# Shaping a minibinder against Cmr5

The surface at issue was a stretch of helix and its neighbouring loop, where acidic side chains surrounded a small hydrophobic patch. It belonged to Cmr5, a CRISPR type III-B/RAMP module-associated protein from Treponema, and a 76-residue minibinder covered it with two helices. Every structure and every effect on binding here was computed, not measured.

Target sequence: MNTSINKASRNKMLALIHLQKNKAKITDEQYIGILLDHAGVDSASKIENIKQFKSVIDALNKILIAQGKAPLGSSQNFTPQSQRFLNAVRAKANAVLGNHSKNRLQGYLNKMGKSCLEDCSMRELRRVMGFLSIIEKKY

Starting binder: SMANMSPIERIKEIIRRILERPMRPIAKMLVALLKIKKRLKKQGKAGSPAGRAVEGAIETLVRQRQVLFRQRNALD

Predicted complex (target, then binder):
């Protein structure tokens, strides 16, 4: 068995593929077709190398883009510092926006070309925090 | 549009569509077979004659779709 990816990186890419599938809301037939066409497998858990993972991820991102959605890809850096700040942004959004936070936050993220907070850089997360601070001051 | 295609490009598009026609039905059959495989596994019957038949059918359909996909891409 020739594997080119450690287990942690593999699990991360599998999680990304599952997130993409869910966001794209494609049928099981479309999803299986993508796996077969781009990786030659009938299950994401059977993908063996980085080239196959990238090909599947790129295909799913093309579907997301075609739907007018931002692509999912991890330029996200999960340092402890970045994670703490990300959690602070989530907490602030909940406190300021309540049950409507998903719609308003998502609209702002879409304007920055991001699909979720996890795709944001530290600079982009600071922009989100500033946005939330402005809204908080109005109330 | 097809109106801007050369005759050779139009022929390639016709052949591409012929090759693509069976691909969706194959994907539908694979989804159905994968569901049956999952059900048989839950019942402890993955190694049964039915389980082996389902696995063989999946392998055959995967090969058939891969051949069609490669043939279609060769036209590009």
């Amino acid at each position: 068995m020739n594997t080119s990816i450690n287990k942690a990186s593999r699990n991360k890419m599998l999680a990304l593929i599952h997130l993409q599938k869910n966001k794209a809301k494609i049928t099981d037939e479309q999803y299986i077709g993508i796996l077969l066409d781009h990786a030659g497998v009938d299950s994401a858990s059977k993908i063996e190398n980085i080239k196959q993972f990238k090909s599947v991820i790129d295909a799913l991102n093309k579907i997301l883009i075609a739907q007018g959605k931002a692509p999912l890809g991890s330029s996200q850096n999960f340092t402890p510092q970045s994670q703490r700040f990300l959690n602070a942004v989530r907490a602030k959004a909940n406190a300021v926006l309540g049950n409507h936070s998903k719609n308003r936050l998502q609209g702002y993220l879409n304007k920055m070309g991001k699909s979720c907070l996890e795709d944001c850089s530290m600079r982009e997360l600071r922009r989100v925090m500033g946005f939330l601070s402005i809204i908080e001051k109005k109330y | 549009s097809m109106a801007n295609m050369s005759p050779i490009e139009r022929i390639k598009e016709i052949i591409r569509r012929i090759l693509e026609r069976p691909m969706r039905p194959i994907a539908k059959m694979l989804v159905a077979l994968l569901k049956i495989k999952k059900r048989l596994k839950k019942q402890g019957k993955a190694g049964s004659p039915a389980g082996r038949a389902v696995e063989g059918a999946i392998e055959t359909l995967v090969r058939q779709r891969q051949v069609l996909f490669r043939q279609r891409n060769a036209l590009d």

Each mutant was made from, and compared with, the best design up to that point, called the parent sequence.

## 1. R65→S

We began on the binder's second helix, where R65 lay against target G33 and L36 and formed a salt bridge with D37. With serine there, predicted affinity decreased. The mutant could not be placed reliably on the target, perhaps because serine was too short to reach those residues.

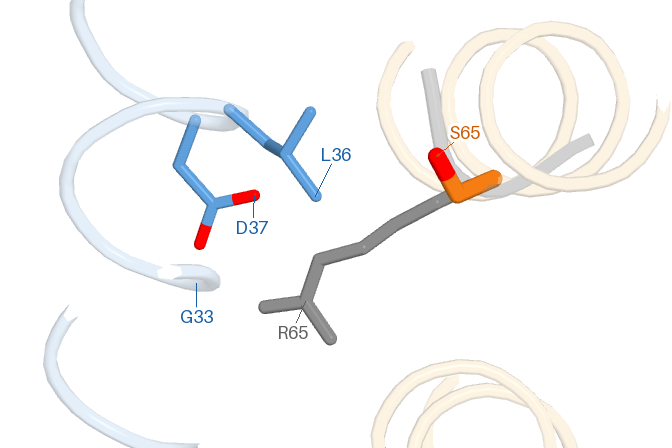
R65→S is overlaid on the parent pose, with the old side chain gray, the new one orange, and target G33, L36 and D37 blue. These views use one predicted model apiece and draw its polar contacts as dashes; the text goes by what most predictions agree on, which may be fewer bonds.

## 2. S1→N and A27→R

Binder S1, in a loop, had no lasting target contact, while A27, on the first helix, rested against target E29. The double mutant was a poorer predicted binder, and its position was uncertain. Arginine might have been too bulky despite the acid nearby, but neither change was tested alone.

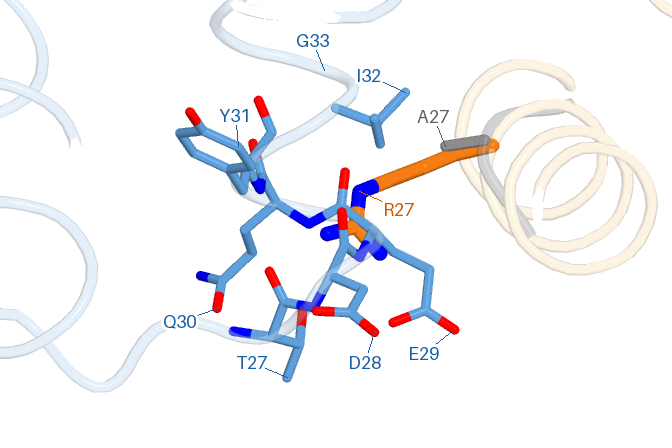
A27→R is overlaid on the parent pose beside target residues T27 through G33.

## 3. L34→K

On the binder's first helix, L34 touched target I32 and D42. Lysine in its place was disfavored by the calculation, and no dependable complex emerged. A positive charge near D42 apparently did not, by itself, make up for losing leucine's packing.

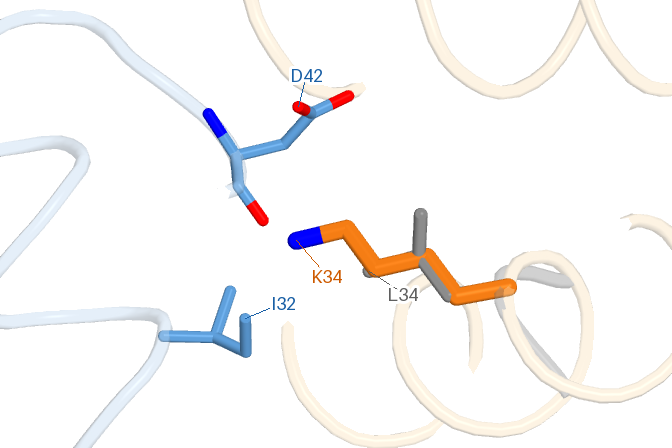
L34→K is superimposed on the parent pose near target I32 and D42.

## 4. F69→L

The ring of binder F69, on the second helix, leaned on target D37. Predicted affinity decreased with leucine, and the docking was uncertain. Although still hydrophobic, leucine probably lacked the reach and broad face of the ring.

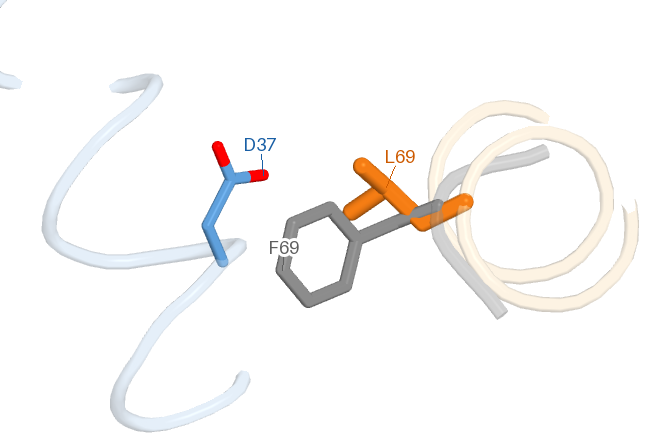
F69→L appears beside target D37.

## 5. A27→S

This change added a hydroxyl to binder A27, which sat against target E29. The mutant was a better predicted binder and became the parent sequence.

S27 only grazed target E29, I32 and G33. On the other helix, however, binder Q66 now packed against target L36 and hydrogen-bonded to its backbone. The benefit may therefore have come from a small shift in how the binder sat.

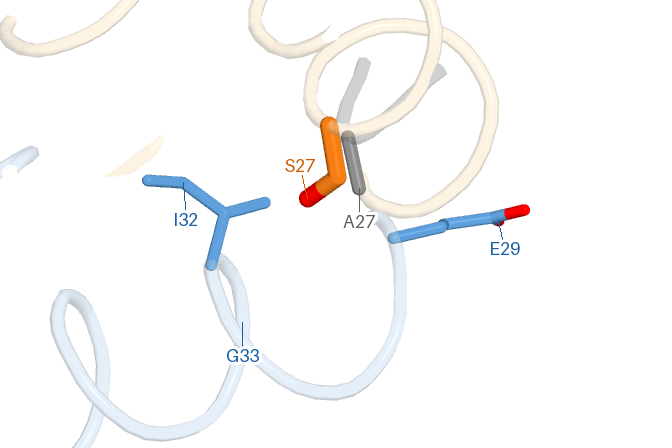
A27→S appears with target E29, I32 and G33.

## 6. R65→Y

In the new parent sequence, R65 touched target L36 and paired with D37. Tyrosine made a far poorer predicted binder, with no trustworthy placement. Losing the salt bridge plausibly cost more than an aromatic ring could recover in this background.

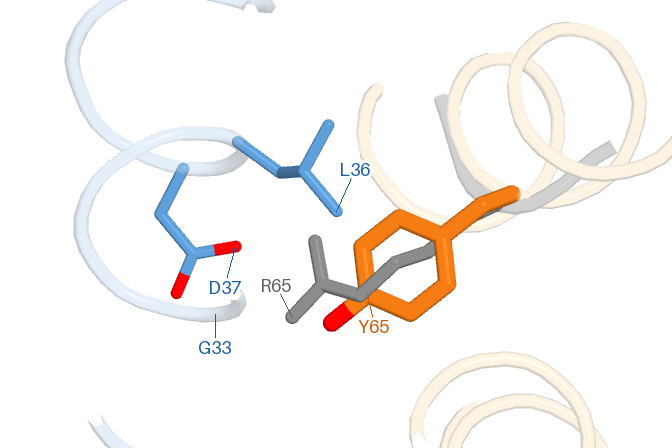
R65→Y is overlaid on the parent pose with target G33, L36 and D37.

## 7. R65→S

Serine was tried again, now alongside binder S27, replacing the arginine that contacted target L36 and D37. Predicted affinity decreased sharply. The binding geometry was unresolved, suggesting that the contacts gained by binder Q66 could not compensate for so small a neighbour.

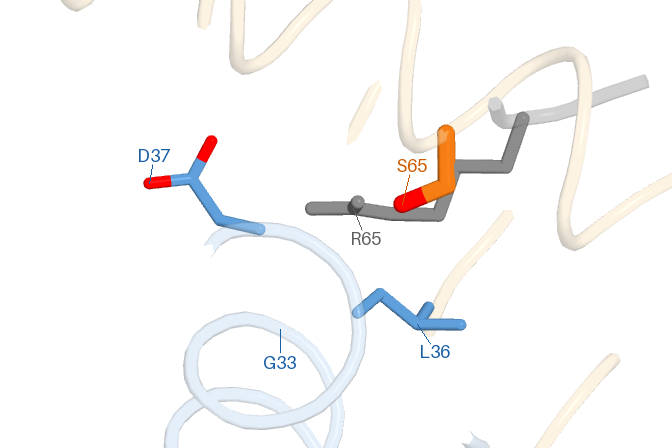
R65→S appears beside target G33, L36 and D37.

## 8. K37→Q and R65→H

Binder K37, on the first helix, sat near the like charge of target K46, while R65 engaged target L36 and D37. The calculation strongly disfavored this pair of changes and gave no reliable arrangement. Any relief of repulsion may have been outweighed by losing arginine's salt bridge, though the two effects could not be separated.

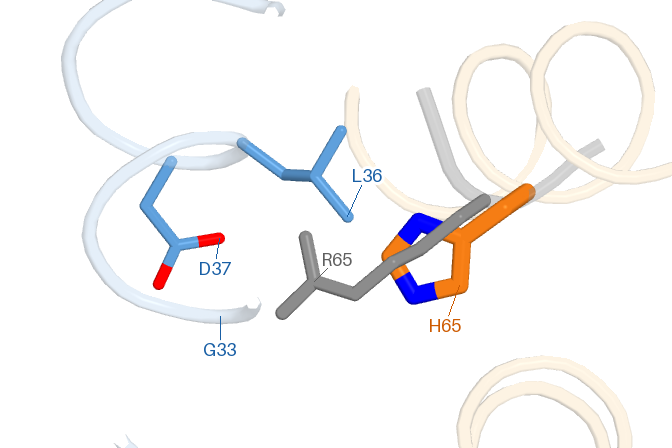
R65→H is superimposed on the parent pose near target G33, L36 and D37.

## 9. L34→R

Next, arginine replaced binder L34, which lay against target I32 and D42. Predicted affinity increased, and the change was carried forward with S27.

R34 formed a salt bridge with target D42, hydrogen-bonded to its backbone, and packed against both D42 and S43. Elsewhere, binder E55 gained a salt bridge with target K46 and binder V62 reached D42, while binder V31 lost touch with target E29. Arginine's broad guanidinium group can donate hydrogen bonds in several directions, which may explain the contrast with lysine, although lysine was tested before S27 was present.

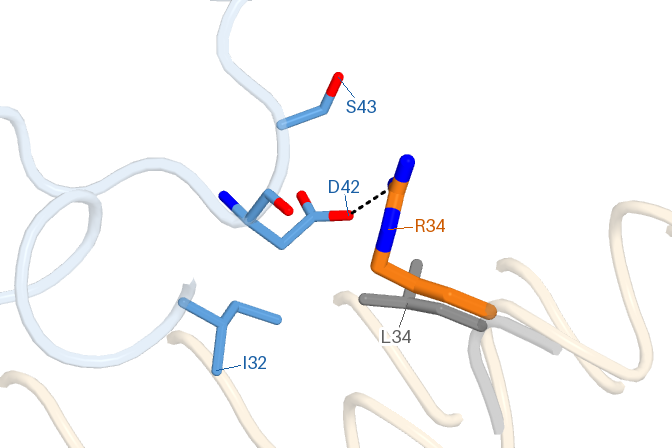
L34→R appears with target I32, D42 and S43.

## 10. I36→E

Binder I36, on the first helix, made no consistent contact with the target. With glutamate there, predicted affinity decreased greatly.

E36 made none either. Binder R34 lost its packing against target S43, and binder V31 regained target E29, but these shifts hardly explained so large an effect. The new charge might have disturbed the binder's own fold.

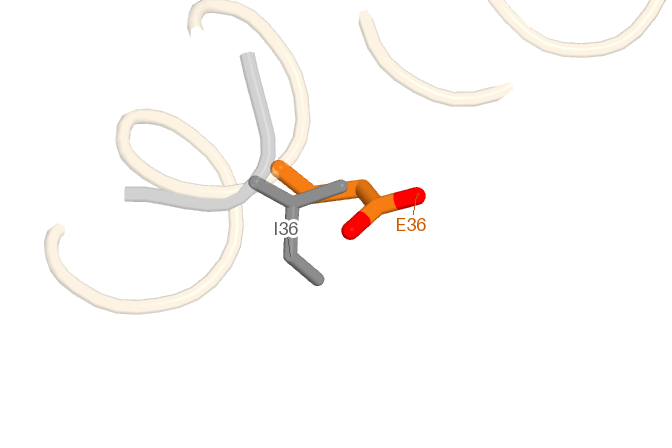
I36→E appears with no target residue close enough to draw.

## 11. F69→N

Here a small polar amide replaced the binder ring that rested on target D37. The result was a much poorer predicted binder with no well-defined position. Together with the leucine mutant, this suggested that the site preferred a large, flat side chain.

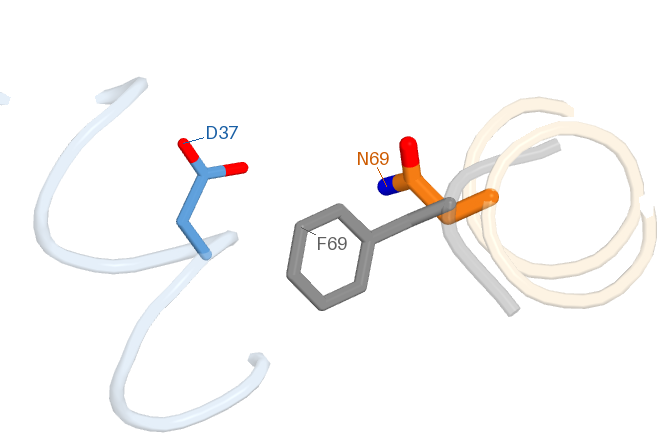
F69→N is overlaid on the parent pose beside target D37.

## 12. L30→F and R34→Q

Both changes fell on the binder's first helix, where L30 touched target I32 and R34 held target D42 and S43. The combination was strongly disfavored by the calculation, and its contacts could not be assigned. Glutamine could not keep the salt bridge, and phenylalanine may have crowded the hydrophobic patch; either could have been responsible.

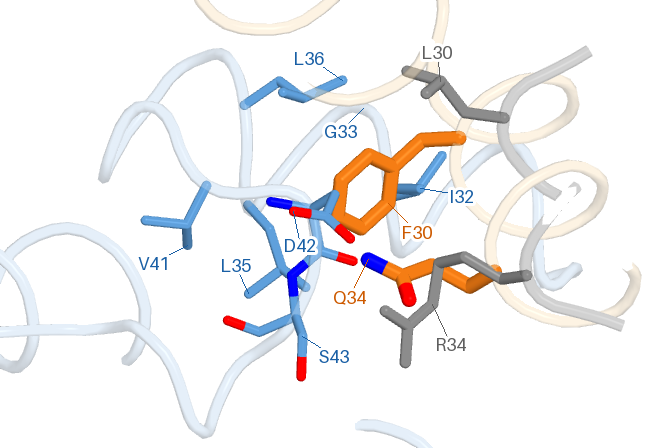
L30→F and R34→Q are overlaid on the parent pose with target I32, G33, L35, L36, V41, D42 and S43.

## 13. R24→F

Binder R24, on the first helix, lay along target E29 and formed a salt bridge with it. Phenylalanine decreased predicted affinity.

The ring still touched E29, as binder S27 and V31 now did, and V31 also reached target I32. But the charge pair with E29 was gone, along with that between binder E55 and target K46. The extra packing seemed a poor exchange for those salt bridges.

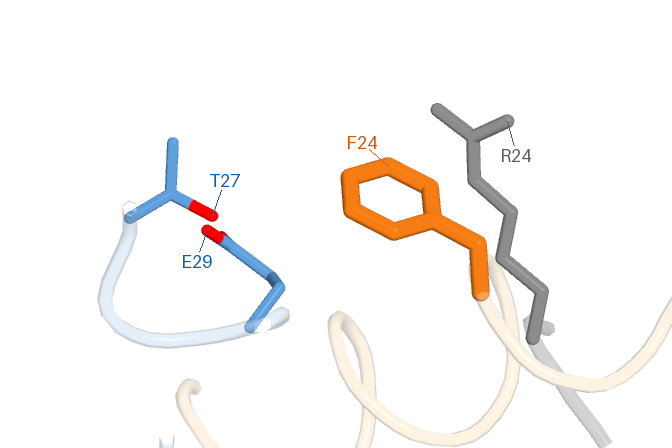
R24→F appears beside target T27 and E29.

## 14. Q66→N

Binder Q66 rested on target L36 and hydrogen-bonded to its backbone; asparagine offered the same amide on a chain one carbon shorter. This mutant was a far poorer predicted binder and lacked a credible docking. The shorter side chain probably could not reach the target backbone.

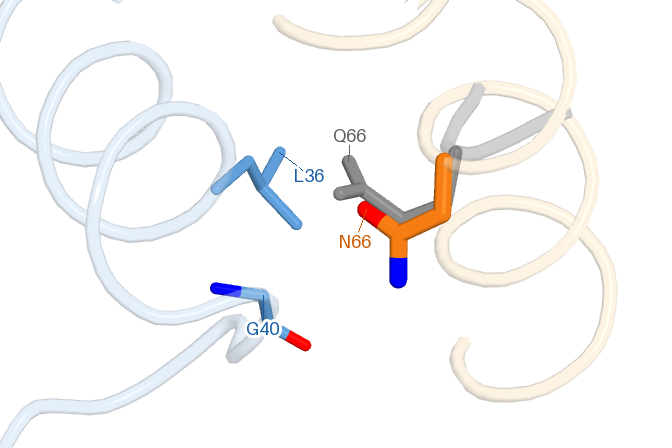
Q66→N is superimposed on the parent pose near target L36 and G40.

## 15. L30→W and Q66→M

This mutant altered both binder helices, at L30, which met target I32, and at Q66, which bonded to the backbone of target L36. A large decrease in predicted affinity followed, leaving the interface undefined. Tryptophan may have been too big, and methionine could not donate glutamine's hydrogen bond, but neither change was isolated.

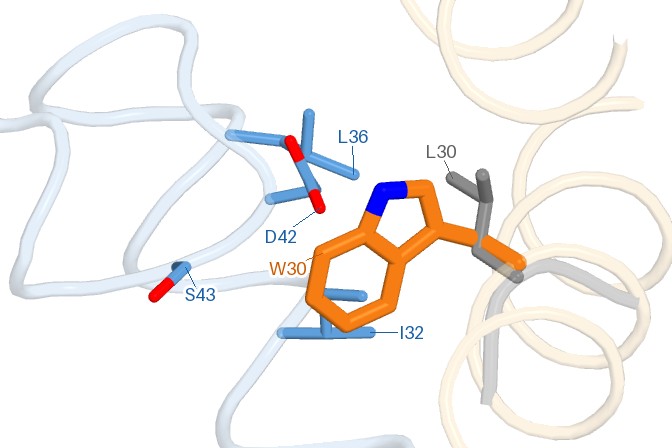
L30→W is overlaid on the parent pose with target I32, L36, D42 and S43.

## 16. V31→A

Binder V31, on the first helix, touched target D28 in the parent sequence. Trimming it to alanine was heavily disfavored by the calculation, and no convincing complex was found. Valine's branched side chain likely filled space that helped seat the helix.

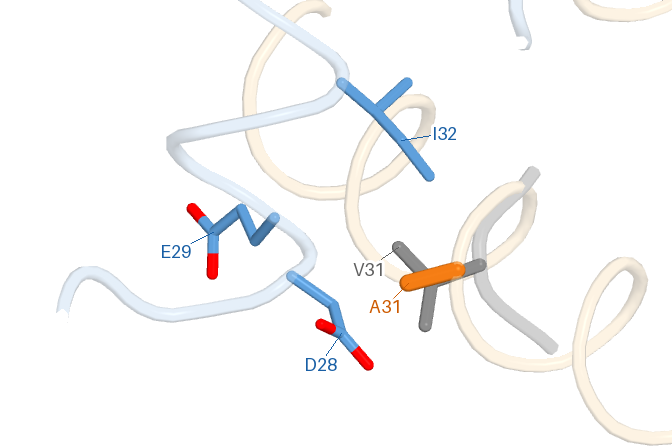
V31→A appears with target D28, E29 and I32.

## 17. S27→I and R65→Y

Binder S27 only brushed target E29, I32, G33 and L36, while R65 touched L36 and formed its salt bridge with D37. Together, the changes were favored by the calculation, and both entered the parent sequence.

I27 packed against target E29, and Y65 lay on L36 and D37, hydrogen-bonding to the latter. Binder L30 gained contact with target L36, and binder V31 with E29. Binder Q66 moved its packing from L36 to target G40, and binder R24 stopped packing against E29 but kept the salt bridge.

Tyrosine alone had fared far worse in mutant 6, which had neither I27 nor R34. One or both may have positioned the binder so that the ring fitted, and the gain could be credited only to the pair of changes in this background.

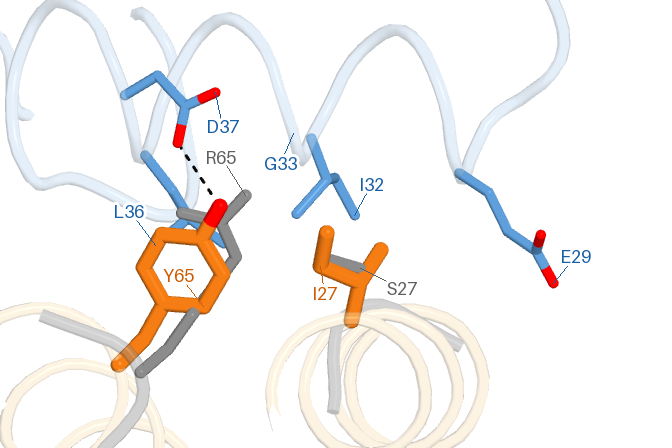
S27→I and R65→Y appear with target E29, I32, G33, L36 and D37.

## 18. V31→K and Q66→K

Lysines replaced binder V31, now nestled against target D28, E29 and I32, and binder Q66, which touched target G40 and bonded to the L36 backbone. Predicted affinity decreased steeply, and the binder's placement became unreliable. Added positive charge apparently could not substitute for close fit, even on an acidic surface, though each lysine's share was unknown.

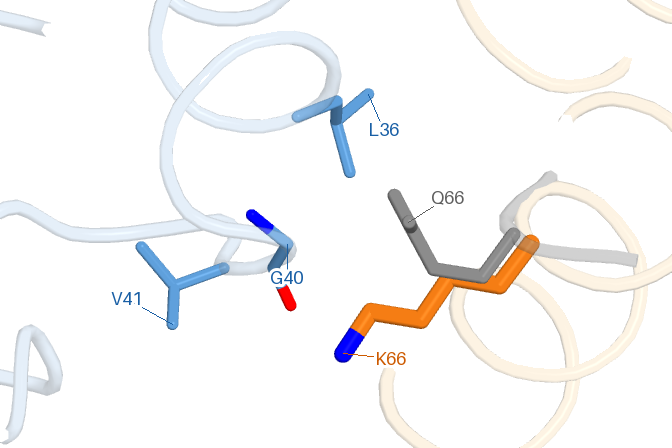
Q66→K is overlaid on the parent pose near target L36, G40 and V41.

## 19. M2→L

Binder M2 lay in the N-terminal loop, without persistent target contact. Leucine left predicted affinity essentially unchanged, and the parent sequence was retained. L2 found no steady partner either, as seemed reasonable for a conservative change outside the interface.

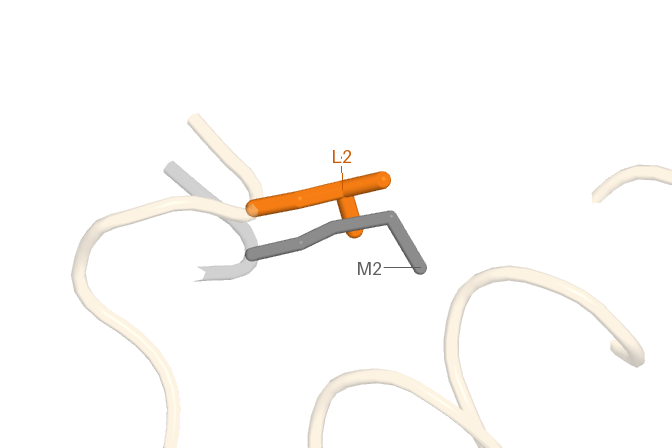
M2→L appears with no target residue near enough to draw.

## What this target wanted from a binder

The best design was mutant 17, a far better predicted binder than the start, with a confidently modelled interface. It carried A27→I (by way of serine), L34→R and R65→Y.

Final binder: SMANMSPIERIKEIIRRILERPMRPIIKMLVALRKIKKRLKKQGKAGSPAGRAVEGAIETLVRQYQVLFRQRNALD

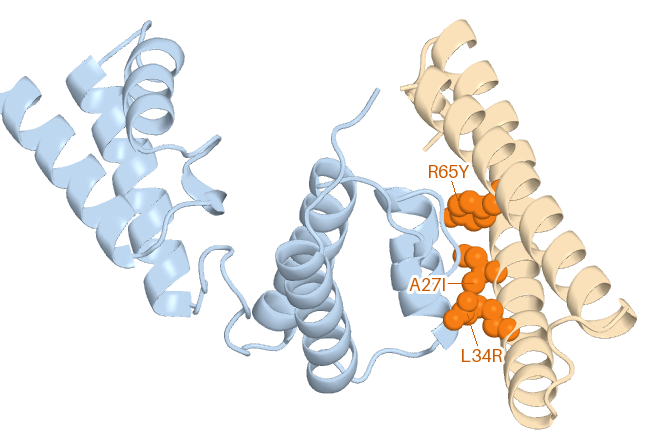
The final complex has the target in pale blue, the binder in pale orange, and side chains that differ from the start as orange spheres.

The predictions favored well-placed charges around a closely fitted hydrophobic centre. On the binder's first helix, that meant arginine at 24 for target E29 and arginine at 34 for both the side chain and backbone of target D42. Between them, the aliphatic I27, L30 and V31 covered target D28, E29, I32 and L36.

On the second helix, the predictions favored glutamine at 66, long enough to hydrogen-bond to the backbone of target L36, and an aromatic ring at 69 against target D37. Position 65 called for a large side chain able to touch L36 and bond to D37: arginine at first, and tyrosine in the company of I27 and R34. Binder E55 paired with target K46, while binder I58 and V62 lay against target D42, though these positions were never varied.

The calculations argued against shortening binder residues 31, 65, 66 or 69, trading R24 for a hydrophobic ring, or putting an acid at binder position 36. Large aromatics at 30 were also suspect, though tested only alongside other changes. Above all, positive charge alone was not enough for this acidic surface: it was favored where the side chain's length and shape also suited its partner.